The target is the N-sulphoglucosamine sulphohydrolase C-terminal domain-containing protein from a Verrucomicrobiota bacterium.

Target sequence: MEESTRAVVTSDGWKLCLRDQDFNELYNLKGDPIEAHNLYYTGTYDAVIARGRDEIHRWQETTDDHLKI

Starting binder sequence: SADELVAVRDPDGNGTALLFDPDGRVTRYQLTDRGPVPLTSYRAASYVLEESDDIVTLYMRRKSGRLRRLFRAYKSALSPEDLERLRAAAAQ

Backbone model:
Amino acid sequence: MEESTRAVVTSDGWKLCLRDQDFNELYNLKGDPIEAHNLYYTGTYDAVIARGRDEIHRWQETTDDHLKI
Amino acid sequence: SADELVAVRDPDGNGTALLFDPDGRVTRYQLTDRGPVPLTSYRAASYVLEESDDIVTLYMRRKSGRLRRLFRAYKSALSPEDLERLRAAAAQ
């Protein structure tokens, strides 16, 4: 099955990609503009992930998007 | 087995690895100080390698034809052996 993705780039330069059937991604675009180093699973960026997740979930609520991410 | 591993690590030892098995399945791992942790496995219709002068990007082609990025790195962050493994995967 192919995955669905929702993504946000935060105002301070973080890119968060959430997926229903594939791994998630977090990038610091200021220090890693080619997105070579996925930081989602390092365990040290939970606050950044939470902010980005909240942004994505707010857009899901606004658009009646029920994707489970 | 004939599995092939390609890895990129940051200076702290975190990073990404792909394991290609002989029947075309690829597994993506998170690299940690306790060892690799499997995240997701795929069976792709094919792989596509995009190369510039200093960057490589590996995509898998899904059965629908859609490309999903699996791996992107500076060539300087890869061993010559790992770069050739990416090229070989895309040549299948």

The structures, contacts and changes in binding described here were all computed by a prediction model, not measured, and real binding may differ.

The first mutant carried two mutations, V8→A and R68→D. In the binder, V8 sat on strand 1 and only grazed the target's H37. R68, on strand 7, was much busier: it formed salt bridges with the target's E3, D22 and E25 and packed against R19 and F23, although its positive charge lay close to that of R19. The double mutant is predicted to bind worse, and the starting design remained the working design. The model could not place the mutant with confidence, so its new contacts can't be read. A likely reason is that D68 put a negative charge among three acidic target residues, but the pair alone can't show how much V8→A contributed.

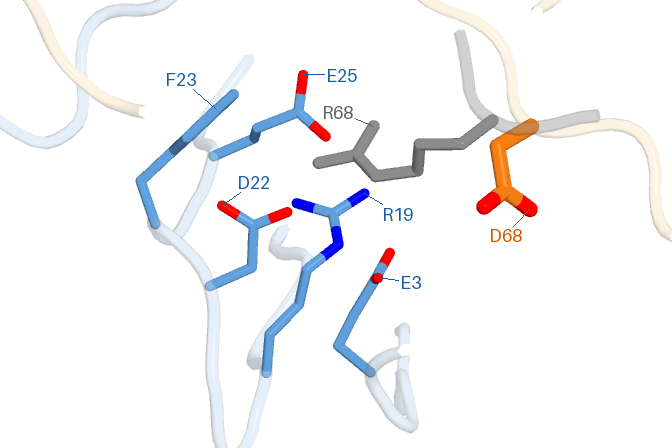
Binder mutation R68→D near the target's E3, R19, D22, F23 and E25, with the old side chain in gray, the new one in orange and the target's residues in blue. Each close-up shows one of several predicted models, with close polar atoms joined by dashes; the discussion ignores those that don't recur across predictions.

Next came a triple mutant: R9→H, R62→Q and R66→F. R9, on strand 1, made only slight contact with the target's H37. R62, on strand 6, hydrogen-bonded through its side chain to the backbone of the target's M1, packed on E2 and formed a salt bridge with E3. R66, on strand 7, formed salt bridges with both E2 and E3. A large loss in binding was predicted, and the mutant was set aside. Again there was no reliable pose to inspect. The three mutations removed up to three positive charges from a binder facing acidic residues, which probably hurt, but their separate shares are unknown.

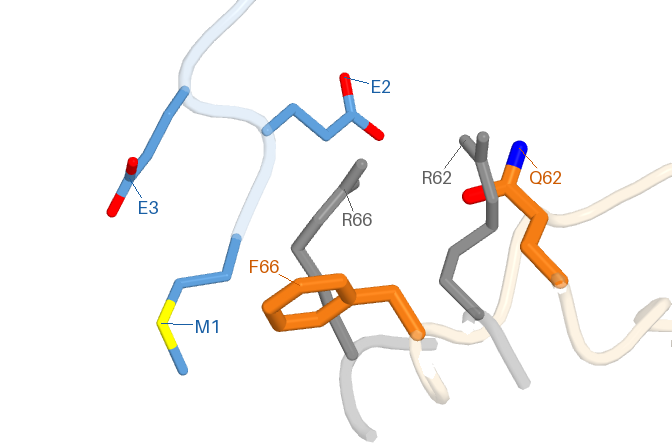
Binder mutations R62→Q and R66→F near the target's M1, E2 and E3.

The following mutant combined D10→Y with T40→I. D10, on strand 1, lay at the edge of contact with the target's H37. T40, on strand 4, hydrogen-bonded to the side chain of the target's D22 and to the backbone of F23, and also packed on D22. This mutant is expected to be a stronger binder, and it became the working design. Y10 now packed on H37 and hydrogen-bonded to the backbone of the target's A36, while I40 kept its packing on D22 but lost both hydrogen bonds. Nearby, R62 gained a salt bridge with D22 and gave up its bond to the M1 backbone, and the hydrogen bond from the backbone of the binder's S64 to E2 also disappeared. The larger aromatic side chain at position 10 probably helped by covering more of H37, though the two mutations were not tested apart.

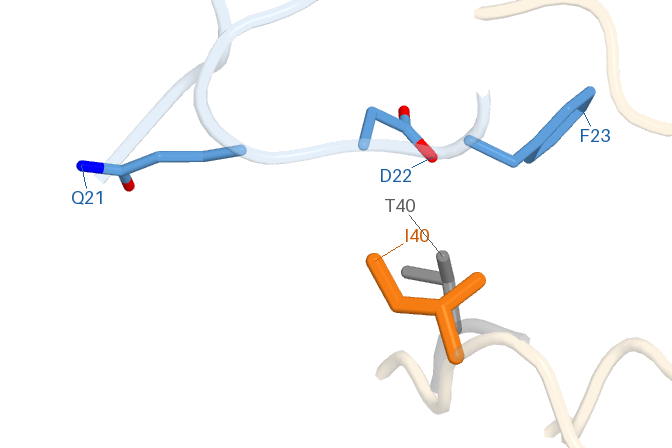
Binder mutation T40→I near the target's Q21, D22 and F23.

In the next mutant, D12→G was paired with Y74→M. D12, in a loop, came only marginally near the target's H37 and L39, whereas Y74, on strand 7, packed on I34. Predicted binding is reduced, so neither mutation was kept. M74 still packed on I34, G12 made no lasting contact, and Y10 shifted its hydrogen bond from the backbone of A36 to that of N38. Glycine has no side chain with which to reach the target, which may be part of the cause, but the loss of the tyrosine ring at position 74 can't be excluded.

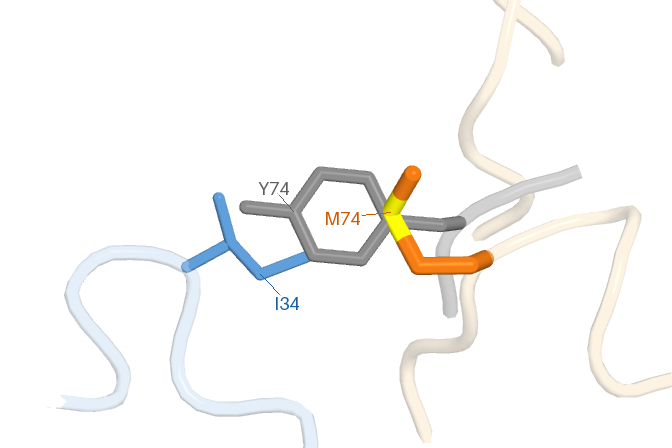
Binder mutation Y74→M near the target's I34.

A single mutation followed, A44→N, in a binder loop where A44 had no lasting contact with the target. It is predicted to be very helpful, a large gain, and the mutant became the working design. Yet N44 did not touch the target either. The changes lay elsewhere: the backbone of S64 regained its hydrogen bond to the target's E2, R68 packed on E3, R62 lost its salt bridge with D22, and R69 came near the like-charged K15. These shifts are mixed and don't account for so large a gain.

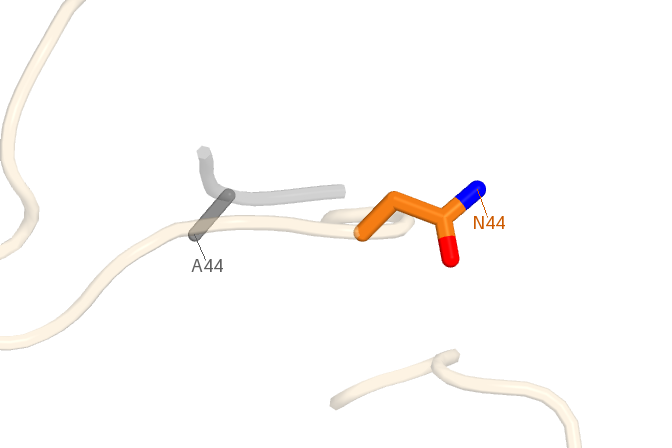
Binder mutation A44→N, with the old binder laid onto the new pose and no target residue close enough to be drawn.

Three mutations were then made together: Y10→R, N14→L and R66→V. Y10 packed on the target's H37 and hydrogen-bonded to the backbone of A36; N14, on strand 2, packed on T42; and R66 held its salt bridges with E2 and E3. The triple mutant is expected to be a weaker binder, and the working design stayed as it was. R10 still packed on H37, without the hydrogen bond, and L14 still packed on T42, but V66 had no steady contact. Valine carries no charge and cannot replace arginine's salt bridges, a plausible cause, though the result belongs to all three mutations.

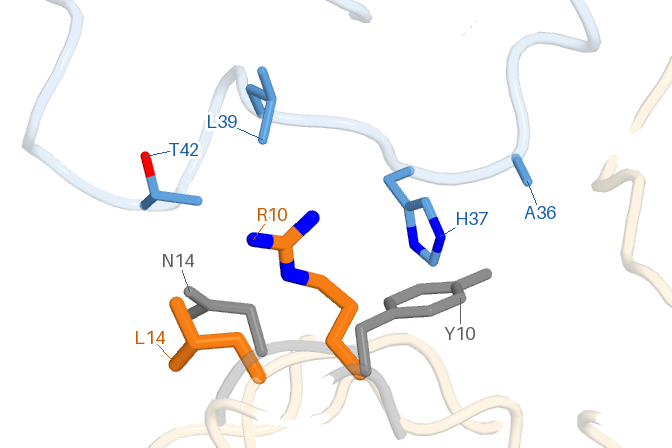
Binder mutations Y10→R and N14→L near the target's A36, H37, L39 and T42.

The mutation R28→M was tested alone. R28, on strand 3 of the binder, packed on the target's F23. Predicted binding is essentially unchanged, and the mutation was not carried forward. M28 packed on F23 just as the arginine had. Around it, Q30 gained a hydrogen bond to the backbone of the target's N38 and L39 began to pack on F23, while N14 lost its contact with T42. Since R28 had no salt bridge to lose, another long side chain could probably do the same job.

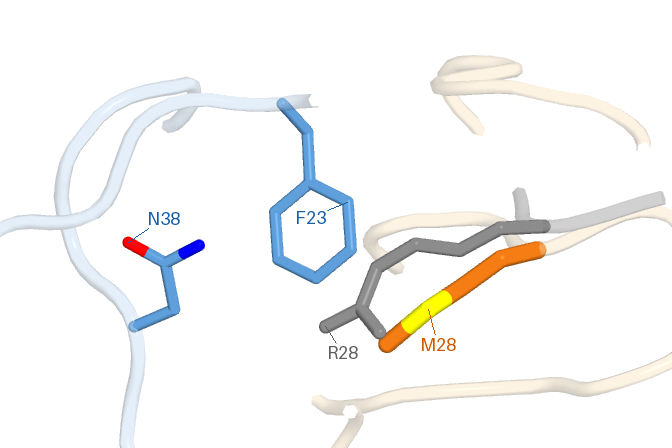
Binder mutation R28→M near the target's F23 and N38.

Another triple mutant brought together Y47→L on strand 5, A77→F in a loop and R85→K in a helix. None of the three original residues had a lasting contact with the target. The combination is predicted to be helpful, and it was adopted as the working design. The new side chains did not touch the target either. The only recorded changes were that D12 now packed on the target's H37 and R69 no longer lay near K15. The contacts say little about why binding should improve, or which mutation mattered.

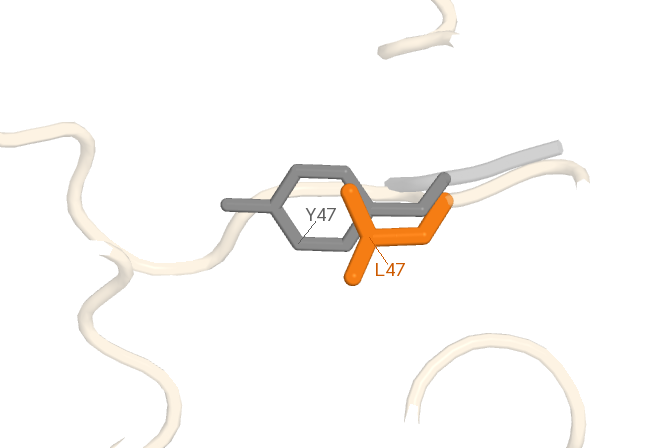
Binder mutation Y47→L, with no target residue close enough to be drawn.

The next mutant carried Y10→L and S64→N. Y10 packed on the target's H37, and S64, in a loop, made two hydrogen bonds to E2, one through its backbone and one through its side chain. The pair is predicted to be very harmful, and it was rejected. L10 had no steady contact, and N64 kept only the side-chain bond to E2. Other contacts weakened too: R62 lost its bond to the M1 backbone and R66 its salt bridge with E3, while D12 now bonded to H37 through its backbone instead of its side chain. Leucine lacks tyrosine's aromatic ring, which may explain the lost packing on H37, but S64→N may share the blame.

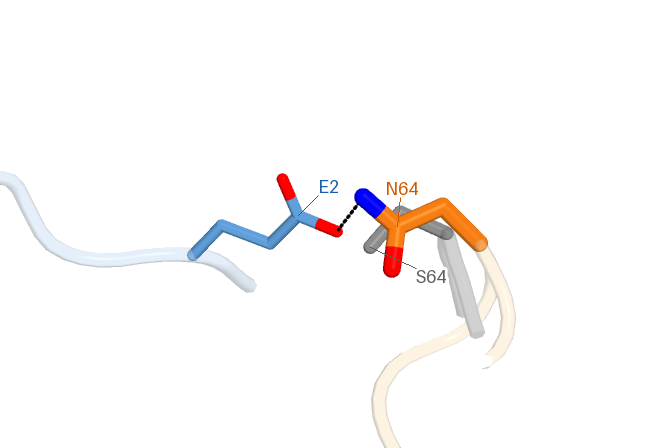
Binder mutation S64→N near the target's E2.

Then A73→Y was tried by itself. A73, on strand 7, just brushed the target's I34 and A36. The mutant is predicted to bind worse, and alanine was retained. Y73 did pack on A36, and elsewhere L39 gained packing on F23 and R66 on E2. Against that, D12 lost both its hydrogen bond to H37 and its packing there, and the backbone of S64 lost its bond to E2. The bulky ring probably bought its own contact by disturbing others.

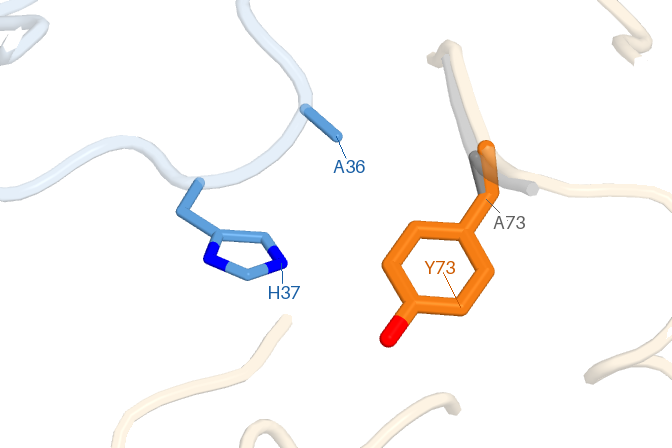
Binder mutation A73→Y near the target's A36 and H37.

R62→D was also made alone. In the working design, R62 bonded through its side chain to the backbone of the target's M1, packed on E2 and formed a salt bridge with E3. A large loss in binding was predicted, and the arginine stayed. The model gave no trustworthy pose for the mutant. The simplest inference is charge: aspartate would replace an attraction to E2 and E3 with repulsion.

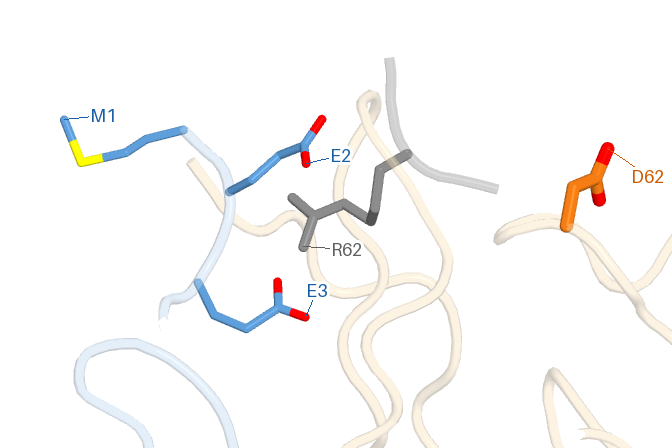
Binder mutation R62→D near the target's M1, E2 and E3, with the mutant laid onto the earlier design's pose.

The next mutant joined L39→M, Y42→E and S64→Q. L39, on strand 4, packed on the target's Y41; Y42, on the same strand, packed on D22 and hydrogen-bonded to it; and S64 made its two hydrogen bonds to E2. Together they are expected to give a much weaker binder, and none was kept. M39 packed on both F23 and Y41, but E42 and Q64 had no steady contact. I40 gained packing on F23 and K63 on E2, while D12 lost its packing on H37 and R62 its bond to the M1 backbone. Glutamate at position 42 was probably repelled by D22, though the trio doesn't isolate that effect.

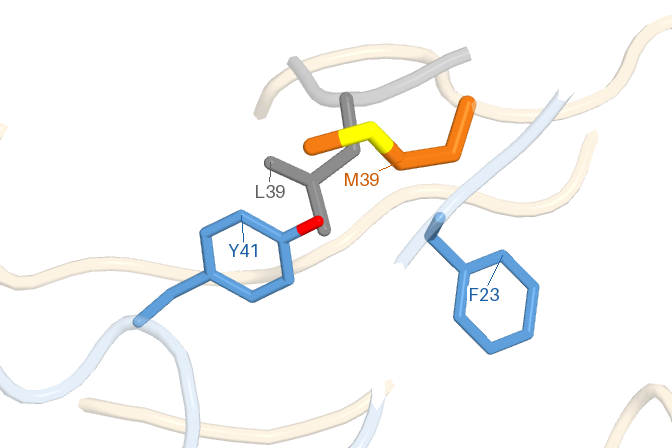
Binder mutation L39→M near the target's F23 and Y41.

Position 68 was then changed to an uncharged residue, R68→M. The arginine formed salt bridges with the target's E3, D22 and E25 and packed on E3, R19 and F23. Predicted binding is reduced, and the mutation was dropped. M68 packed well enough, on E3, R19, D22 and F23, and R66 even gained a hydrogen bond to the backbone of E3. What methionine could not supply was the positive charge, so the lost salt bridges are the likely reason.

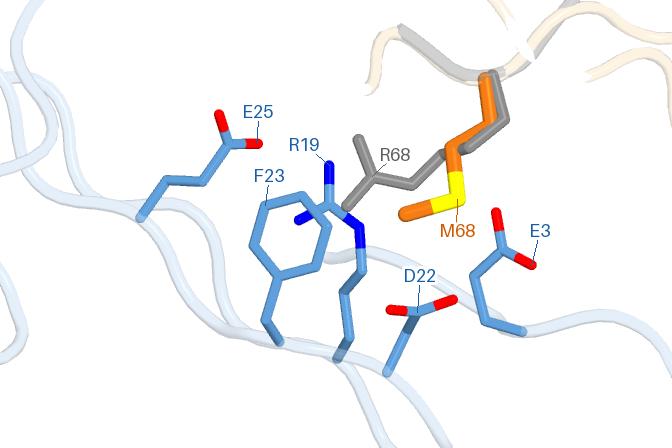
Binder mutation R68→M near the target's E3, R19, D22, F23 and E25.

Another pair followed, I40→M and Y74→W. I40 packed on the target's D22, and Y74 on I34. The double mutant is predicted to be harmless, with binding about the same, and the working design was left alone. M40 still packed on D22 and W74 on I34, while L39 also gained packing on F23. Both replacements are large side chains that kept the original contacts, which fits the lack of change.

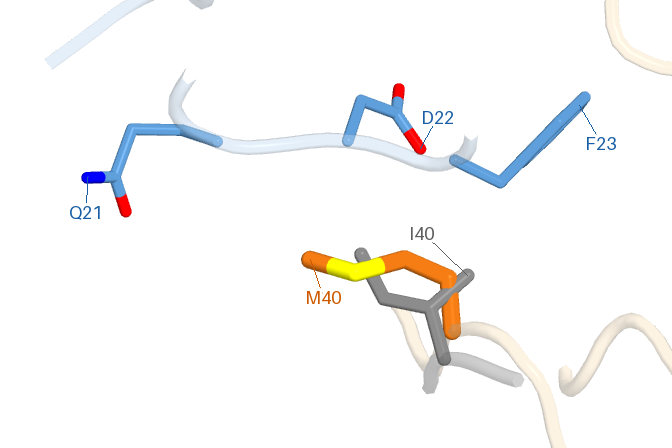
Binder mutation I40→M near the target's Q21, D22 and F23.

R62→N tested a polar but neutral side chain in place of the arginine that held M1, E2 and E3. The mutant is predicted to bind far worse, and it was not kept. N62 packed on E2 and hydrogen-bonded to it, but the bond to the M1 backbone and the salt bridge with E3 were gone. S64 also lost its side-chain bond to E2, and R66 its salt bridge with that residue. Asparagine is shorter than arginine and has no charge, so one hydrogen bond probably could not make up for what was lost.

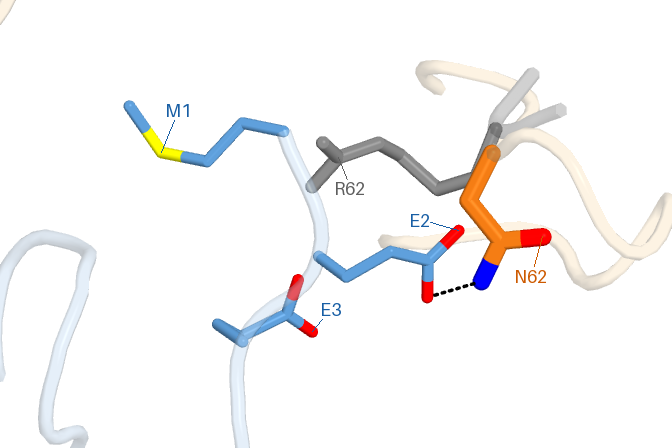
Binder mutation R62→N near the target's M1, E2 and E3.

Finally, R68→D was made alone in the improved design, where R68 still had its salt bridges with the target's E3, D22 and E25. A large predicted loss followed, and the arginine was kept. No dependable pose came out, so the new contacts are unknown. As this mutant had no second mutation, the loss belongs to R68→D itself, and repulsion between aspartate and the target's acidic residues is the likely cause.

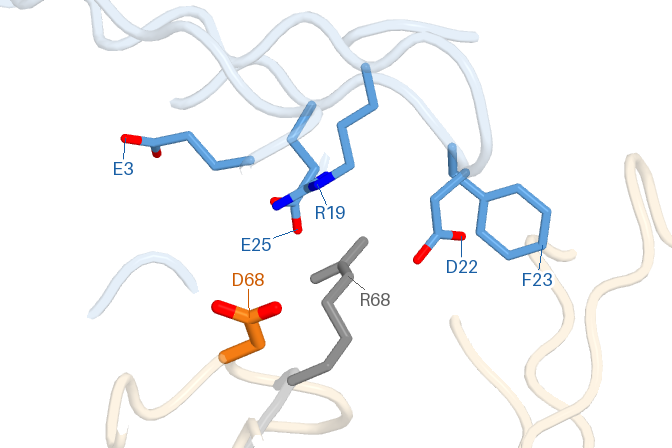
Binder mutation R68→D near the target's E3, R19, D22, F23 and E25.

The best design overall was therefore the one that had gained D10→Y, T40→I, A44→N, Y47→L, A77→F and R85→K. It is predicted to bind far better than the starting design.

Final binder sequence: SADELVAVRYPDGNGTALLFDPDGRVTRYQLTDRGPVPLISYRNASLVLEESDDIVTLYMRRKSGRLRRLFRAYKSFLSPEDLEKLRAAAAQ

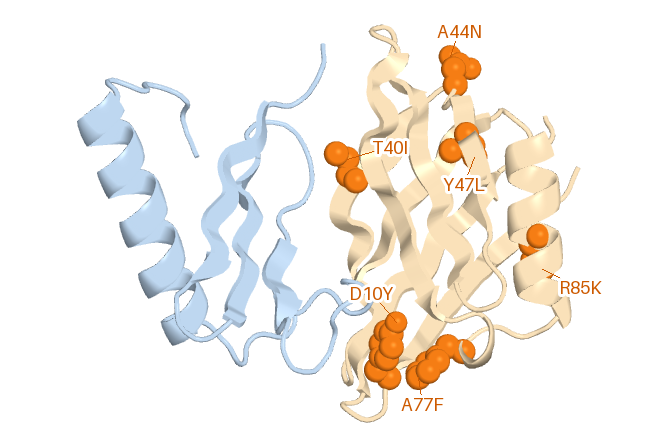
The whole final complex, with the target in pale blue, the binder in pale orange and the side chains that differ from the start shown as orange spheres.

What the predictions favor for this target is, above all, positive charge facing its acidic residues. Positions 62 and 68 carry that role most clearly. At 62, aspartate and asparagine were each very harmful alone, so arginine's charge and reach both seem to matter. At 68, methionine kept the packing but still cost binding, and aspartate cost more. R66 also bridges E2 and E3 and is probably worth keeping, though it was changed only alongside other residues.

Around this charged patch, the target seems to want side chains that cover its surface. Tyrosine at position 10 packs on H37 and appeared in a better design, while arginine and leucine there appeared in worse ones, always with other mutations. Position 74 suits a large aromatic residue against I34: tryptophan was tolerated in a pair, while methionine came in a pair that lost binding. Position 28 needs a long side chain that can lie on F23, charged or not, and position 40 accepts isoleucine or methionine against D22. Y42 and S64 hold D22 and E2 by hydrogen bonds and are best left alone, although neither was tested singly.

The things to avoid are acidic side chains facing E2, E3, D22 or E25, and a bulky residue at position 73, where alanine did better than tyrosine. Lastly, residues away from the interface deserve attention: asparagine at position 44 brought a large predicted gain without touching the target, for reasons the contacts don't reveal.